# Reshaping a minibinder against general stress protein 20U

The target was general stress protein 20U from Clostridiaceae.

Target sequence: MEKKNLERELNVYLANLNVLYTKLHNYHWNVSGLGFFELHTQYENFYNQTSLDLDQVAEVLLSLGYTPMASMKEYLSVATIKEREAKKISTKDSVKEVSEDFKVMLKSSKEILELAEEEKVQAVIDMAAAFIGNYEKTLWMLRAYLD

Starting minibinder: QIPEELEVIILFTMMLPDPPADQLQTAEMLKAVKRARREGDNEEILRVFRRFQRFLEKRQDEDPDYARSLQRVRDLERQFRRENGQ

The predicted pose of the binder on its target:
């Protein structure tokens, strides 16, 4: 297993956010069926938030003296969230797939929190705690729908 | 498929930036319609329609999304009643 450190995990997180940003556009464009309007709108809300989050993570990396990954090639080389082919998807299946990716982000957020606590980097601790709260709350709501 | 669309509208409402108590109420309504669907209990489905309408009516001036959802839910209830002989 590769040794984990805060810089690397923040860059993996940034890469995943960039992949997720594109993937949420895919769902926004391709969701179909019952409740289309609601999910079409909600996936736009999600990718808008993802855009804010990826900028925040990149700027935290800069503040720590690192150079954030900034190309699609770099993102795809380390991301653990898998891209999705452009094709139609039902509302229920789209929620299932988004839920799985948000679980990846939640797990990664918790790993970053642990590393930031060890290194005593308060800005990253605060950021990761906010991400954890948001993903946990969203996942609870998606789970209630899927259940 | 009208109750299934109600579930999506409830989910959308849950995801609005609401106080936690409101999100718990909508989560309870979502569970109730899912159970009523599984049991074939159309009267309980109608009770959830009315409960959710009351929830949205109280909040319709706070955010345009509540007002739009209210209009959609009212239309869906009327359609559900027609299709089920009510």
């Amino acid at each position: 297993m590769e040794k984990k450190n805060l810089e690397r995990e923040l860059n993996v997180y940034l890469a995943n956010l960039n992949v997720l940003y594109t993937k949420l556009h895919n769902y926004h464009w391709n969701v179909s069926g019952l409740g289309f309007f609601e999910l079409h709108t909600q996936y736009e809300n999600f990718y808008n938030q993802t855009s804010l989050d990826l900028d925040q993570v990149a700027e935290v990396l800069l503040s720590l003296g690192y150079t954030p990954m900034a190309s699609m090639k770099e993102y795809l080389s380390v991301a653990t969230i898998k891209e999705r082919e452009a094709k139609k998807i039902s509302t229920k299946d789209s929620v299932k797939e988004v839920s799985e990716d948000f679980k990846v982000m939640l797990k990664s957020s918790k790993e970053i929190l642990e590393l930031a606590e060890e290194e005593k980097v308060q800005a990253v601790i605060d950021m990761a705690a906010a991400f954890i709260g948001n993903y946990e709350k969203t996942l609870w709501m998606l789970r209630a729908y899927l259940d | 498929q009208i109750p299934e669309e109600l579930e999506v509208i409830i989910l959308f409402t849950m995801m609005l930036p609401d106080p936690p108590a409101d999100q718990l109420q909508t989560a309870e309504m979502l569970k109730a319609v899912k159970r009523a669907r599984r049991e074939g209990d159309n009267e309980e489905i109608l009770r959830v329609f009315r409960r959710f309408q009351r929830f949205l009516e109280k909040r319709q001036d706070e955010d345009p999304d509540y007002a739009r959802s209210l209009q959609r839910v009212r239309d869906l209830e009327r359609q559900f009643r027609r299709e089920n002989g009510q």

Nobody measured binding here: every structure and outcome below came from a prediction model.

## Two binder helices and the surface around target Met141

The first step, I9N+L11Y, made the design far less likely to bind, by the model. In the binder's first helix, Ile9 had rested against target Glu38, and Leu11 against Met141, Leu142 and Tyr145. The variant had no reliable pose. Tyrosine may have crowded that greasy patch, though the polar asparagine could share the blame.

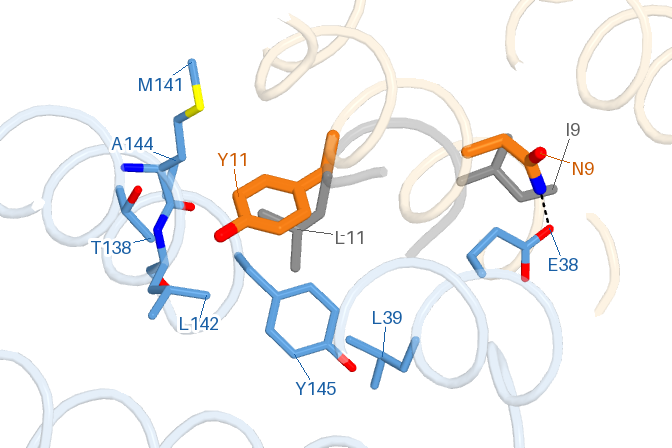
L11Y and I9N near target Glu38, Met141 and Tyr145, with old side chains gray, new ones orange and target residues blue. Only one of the repeated predictions is pictured each time, with dashes for its possible hydrogen bonds; the text counts only contacts that most of the models share.

With M15Q+L24M+K34Q, predicted binding became much less likely. Binder Met15, in the first helix, had touched target Gln42, Phe46 and Met141. In the second helix, Leu24 had met target Trp140, and Lys34 had hydrogen-bonded to the backbone of target Tyr145. No convincing complex remained, perhaps partly because glutamine brought an amide to a mostly oily site.

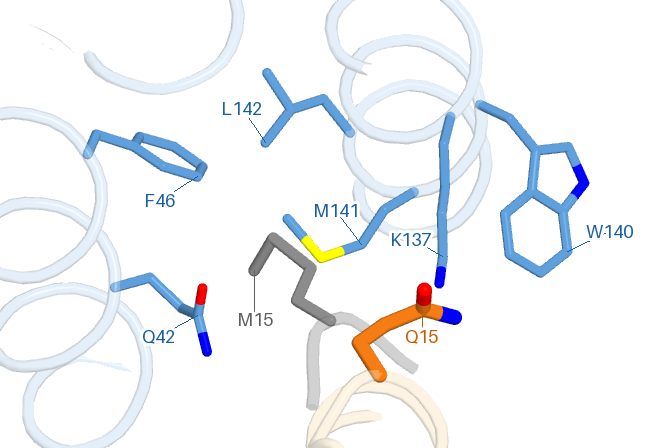
M15Q beside target Gln42, Phe46 and Met141.

E7I+F12R+R72K also sharply lowered the modelled chance of binding. Binder Glu7 had leaned on target Tyr145, Phe12 had covered target Glu38 and Thr41, and fourth-helix Arg72 had formed a salt bridge with that glutamate. The model could not place the variant with confidence; losing the flat ring was one plausible cause.

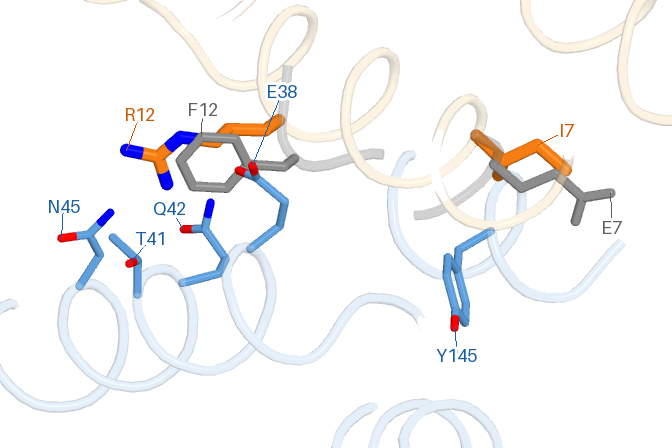
F12R and E7I with target Glu38, Thr41 and Tyr145.

The model rated E7V+L11V less likely to bind than the incumbent, still the starting design. Binder Val7 kept the contact with target Tyr145, while the shorter Val11 exchanged target Leu142 for Ala144. The pose shifted, giving binder Glu4 a hydrogen bond to target Tyr145 but breaking the one from binder Gln23 to target Lys137. Valine may have lacked leucine's reach.

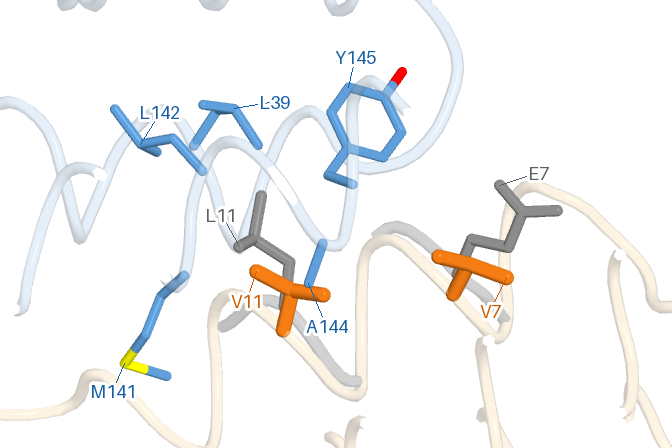
L11V and E7V near target Leu142, Ala144 and Tyr145.

L11V+A27V+L30K was far less likely to bind in the prediction. Besides shortening Leu11, it enlarged the binder's Ala27, next to target Trp140, and put a charge where Leu30 had lain on target Ala144 and Tyr145. Any of these could have spoiled close nonpolar packing, and no dependable pose emerged.

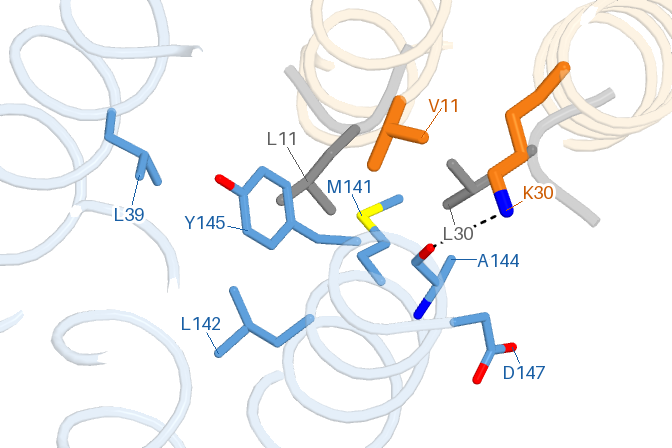
L11V and L30K facing target Met141, Ala144 and Tyr145.

Next came V8M+A27N, and the computed likelihood of binding fell steeply. Binder Val8 had nestled against target Gly35, Leu39 and Tyr145, where methionine may have been too long. Asparagine, meanwhile, added polarity beside target Trp140. With the placement uncertain, their effects could not be separated.

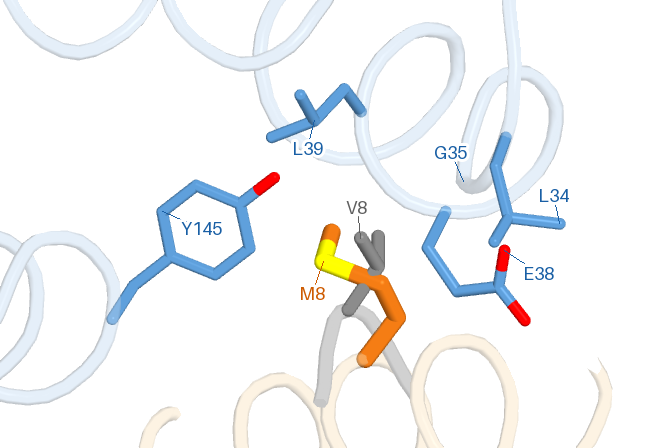
V8M among target Gly35, Leu39 and Tyr145.

## The binder's first helix opposite target Gln42 and Phe46

By the model, F12Y+M15F was more likely to bind, and it became the incumbent. Binder Tyr12 kept target Glu38 and Thr41 and added Gln42, polar neighbours that plausibly suited a ring bearing a hydroxyl. Binder Phe15 retained methionine's partners and also reached target Thr138 and Leu142. Either replacement might have supplied the gain.

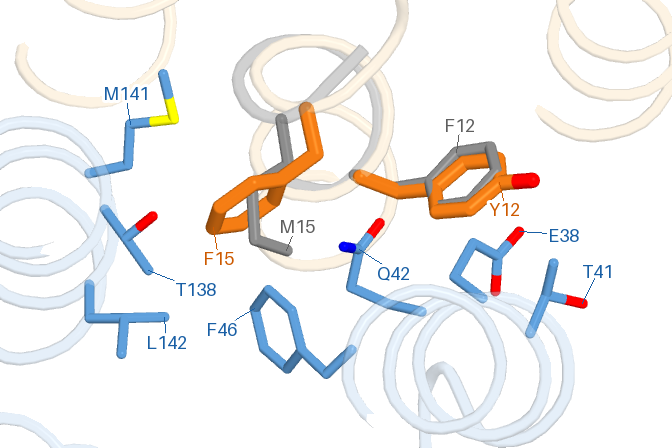
M15F and F12Y against target Thr41, Gln42, Phe46 and Leu142.

Q1S+T13V+F15L raised the predicted chance of binding again and was carried forward. At the binder's tip, serine only grazed target Leu34, as glutamine had, and position 13 made no lasting target contact either way. Binder Leu15 kept target Gln42, Phe46 and Met141 but gave up Thr138 and Leu142. The contacts did not explain the gain; leucine may have fitted more comfortably, or Val13 may have helped the binder's own packing.

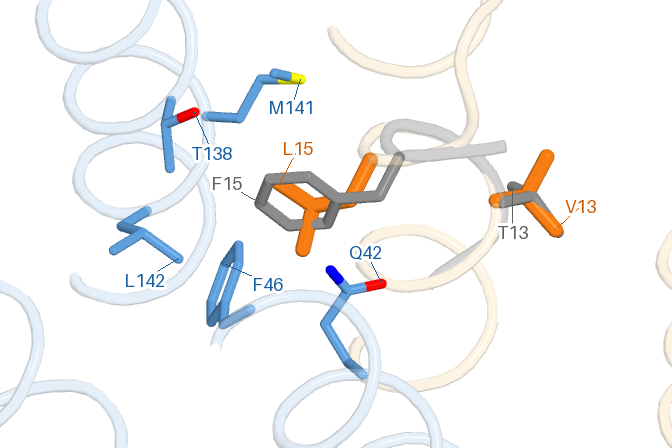
F15L and T13V, with target Gln42, Phe46 and Met141.

Against this new incumbent, L15F+A27N+R68E came out far less likely to bind in the model. It restored the ring opposite target Phe46, put an amide by target Trp140 and reversed a fourth-helix charge that had no regular target partner. No trustworthy pose was available to show which mattered.

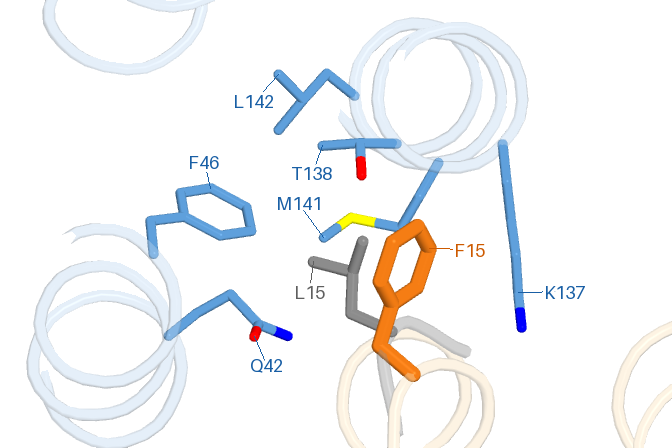
L15F near target Gln42, Phe46 and Met141.

Binding looked much less likely, computationally, after E5D+L11R+L15R. Binder Glu5, which had touched target Leu34, was shortened, and both leucines facing target Met141 became arginines. The model found no firm arrangement, probably because charged groups are costly to bury against hydrocarbon.

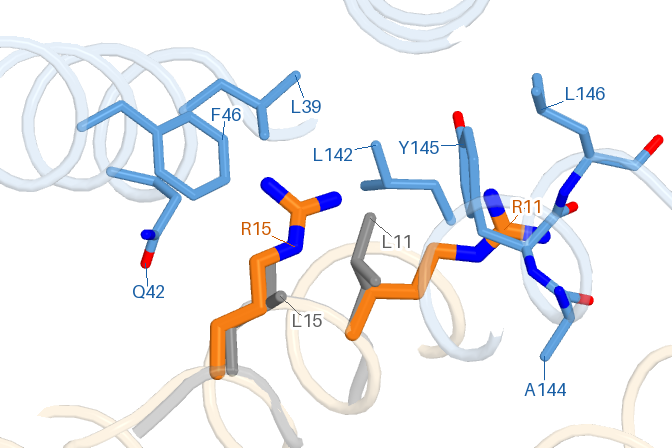
L15R and L11R, laid onto the earlier design's pose, near target Phe46, Leu142 and Tyr145.

L15F+F49L left the design far less likely to bind, according to the model. Binder Phe15 regained target Thr138 and Leu142, while third-helix position 49 stayed off the interface. Binder Val8 lost target Thr91, and binder Arg38 lost its hydrogen bond to the backbone of target Asp147. Extra contact at position 15 was evidently no guarantee, although shrinking Phe49 might also have disturbed the fold.

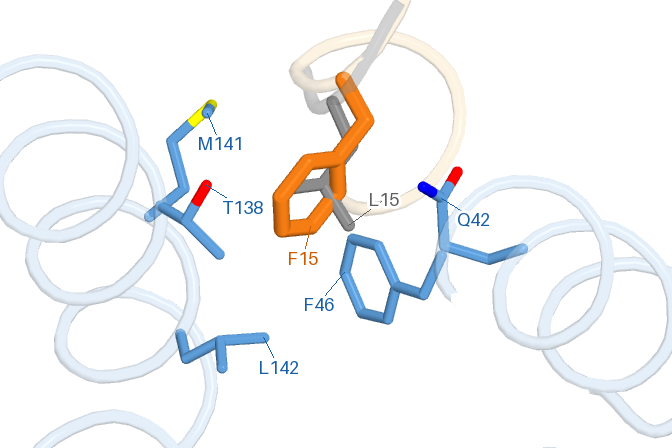
L15F with target Phe46, Thr138 and Leu142.

## Around target Trp140 and Glu38

D18E+A21E+A27N was about as likely to bind as the incumbent, by the model, and was not kept. Binder loop residue 18 still only brushed target Lys137, and second-helix residue 21 still had no consistent partner. Binder Asn27 lay against target Trp140 as alanine had, suggesting room for a small amide. The Arg38 hydrogen bond from the binder disappeared without obvious cost.

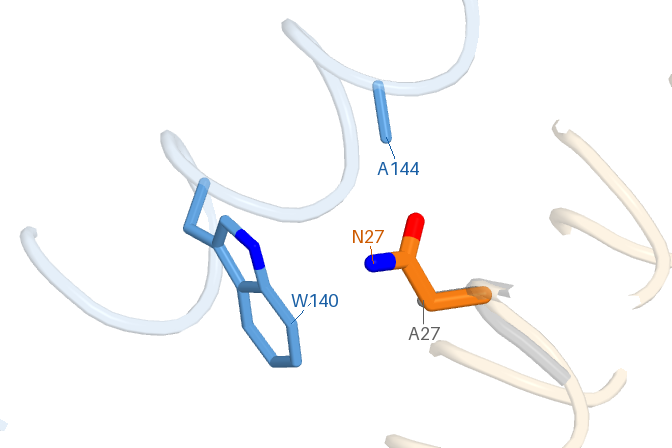
A27N beside target Trp140 and Ala144.

The predicted odds of binding hardly moved with I9V+R50Q+D65K, so the incumbent stayed. Binder Val9 still touched target Glu38, apparently managing without isoleucine's extra carbon. Position 50 remained out of contact, and fourth-helix Lys65 just skimmed target Asn45. Binder Glu5 gained a hydrogen bond to the backbone of target Gly35, while binder Arg38 lost its own.

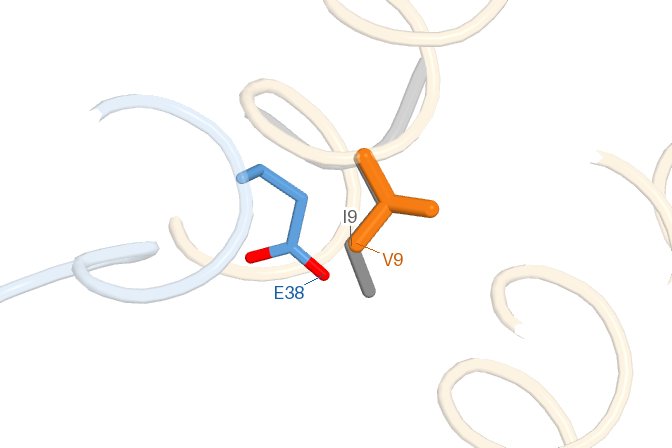
I9V next to target Glu38.

Y12W+L30Q+R38K made modelled binding far less likely. It enlarged the ring over target Glu38, Thr41 and Gln42, put a polar group against target Ala144 and Tyr145, and replaced the second-helix arginine bonded to target Asp147. No credible pose resulted. Since that bond had seemed dispensable, the first two replacements were likelier causes.

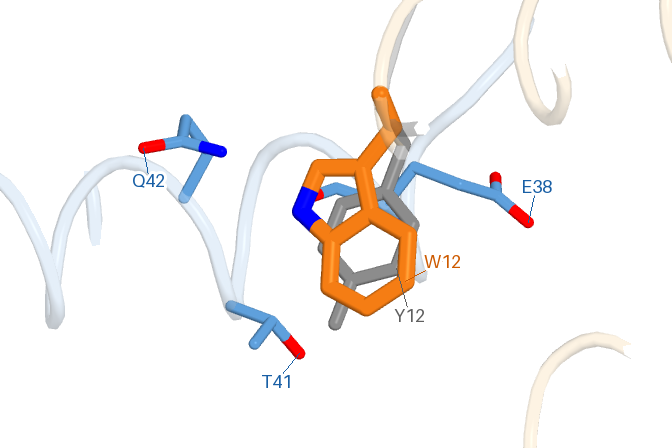
Y12W over target Glu38, Thr41 and Gln42.

For L15F+A27N, the model again judged binding much less likely. The leucine against target Phe46 and the alanine against target Trp140 were both replaced, and the docking became uncertain. Asn27 had been tolerated alongside Leu15, so suspicion fell on phenylalanine, at least in this version of the binder.

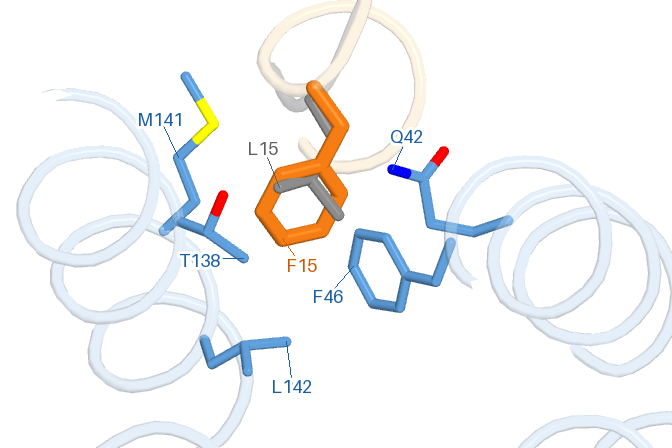
L15F opposite target Gln42, Phe46 and Met141.

I9V+Y12F+E62K left the computed chance of binding essentially level and was set aside. Binder Val9 held target Glu38, Phe12 kept all of tyrosine's partners, and third-helix Lys62, like the glutamate before it, made no steady contact. Binder Glu5 bonded to the backbone of target Gly35 but came near the like-charged Glu38. The ring at position 12 seemed to matter more than its hydroxyl.

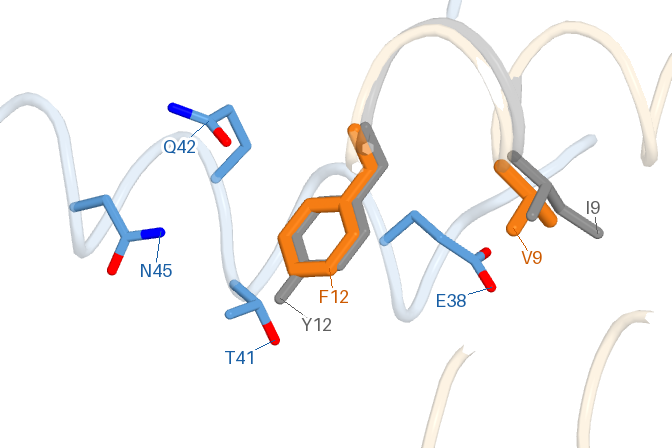
Y12F and I9V by target Glu38, Thr41 and Gln42.

Y12L+Q23M+A27L proved far less likely to bind, by the model. Binder Leu12 kept target Glu38 but lost Thr41 and Gln42. In the second helix, Met23 touched target Lys137 and Met141 but gave up glutamine's hydrogen bond and its contact with target Trp140, which Leu27 still met. Binder Leu15 also slipped off target Phe46. The greasier side chains apparently fitted these surfaces less well.

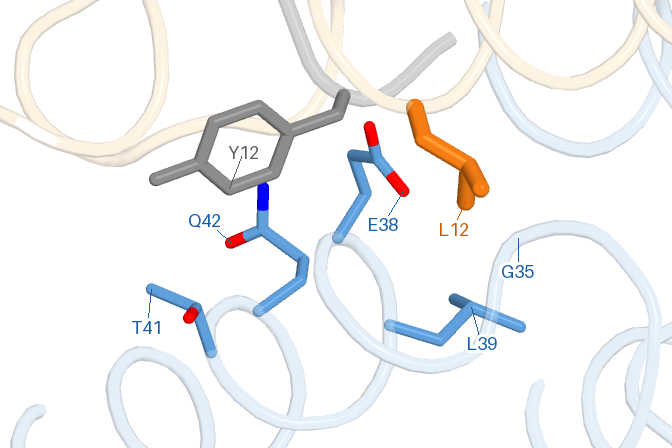
Y12L near target Glu38, Thr41 and Gln42.

## What the target asked of a binder

The best design carried Q1S+F12Y+T13V+M15L relative to the start. By the model, it was more likely to bind, and its interface was confidently placed.

Final sequence: SIPEELEVIILYVMLLPDPPADQLQTAEMLKAVKRARREGDNEEILRVFRRFQRFLEKRQDEDPDYARSLQRVRDLERQFRRENGQ

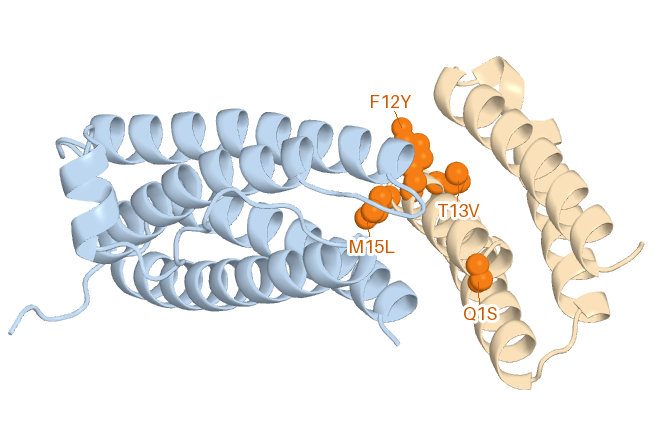
The final complex, with the target pale blue, the binder pale orange and side chains that differ from the start as orange spheres.

Every step combined replacements, so individual preferences remained inferences. The predictions favored compact nonpolar side chains along the binder's first helix: Val8 against target Gly35 and Tyr145, Leu11 against Met141, Leu142 and Tyr145, and Leu15 against Gln42, Phe46 and Met141. At position 12, they favored tyrosine or phenylalanine spanning target Glu38, Thr41 and Gln42. Position 9 accepted isoleucine or valine.

In the binder's second helix, they favored Leu24 and a small residue 27 against target Trp140, with Leu30 on target Ala144 and Tyr145. The best design also kept polar links from binder Gln23, Lys34 and Arg72 to target Lys137, the Tyr145 backbone and Glu38, respectively.

The predictions argued against charged or polar replacements at binder positions 11, 15 and 30, against resizing Leu11, and against arginine, leucine or tryptophan at position 12. Phe15 appeared in one improved design but accompanied a large drop whenever it was restored, making leucine the safer predicted choice.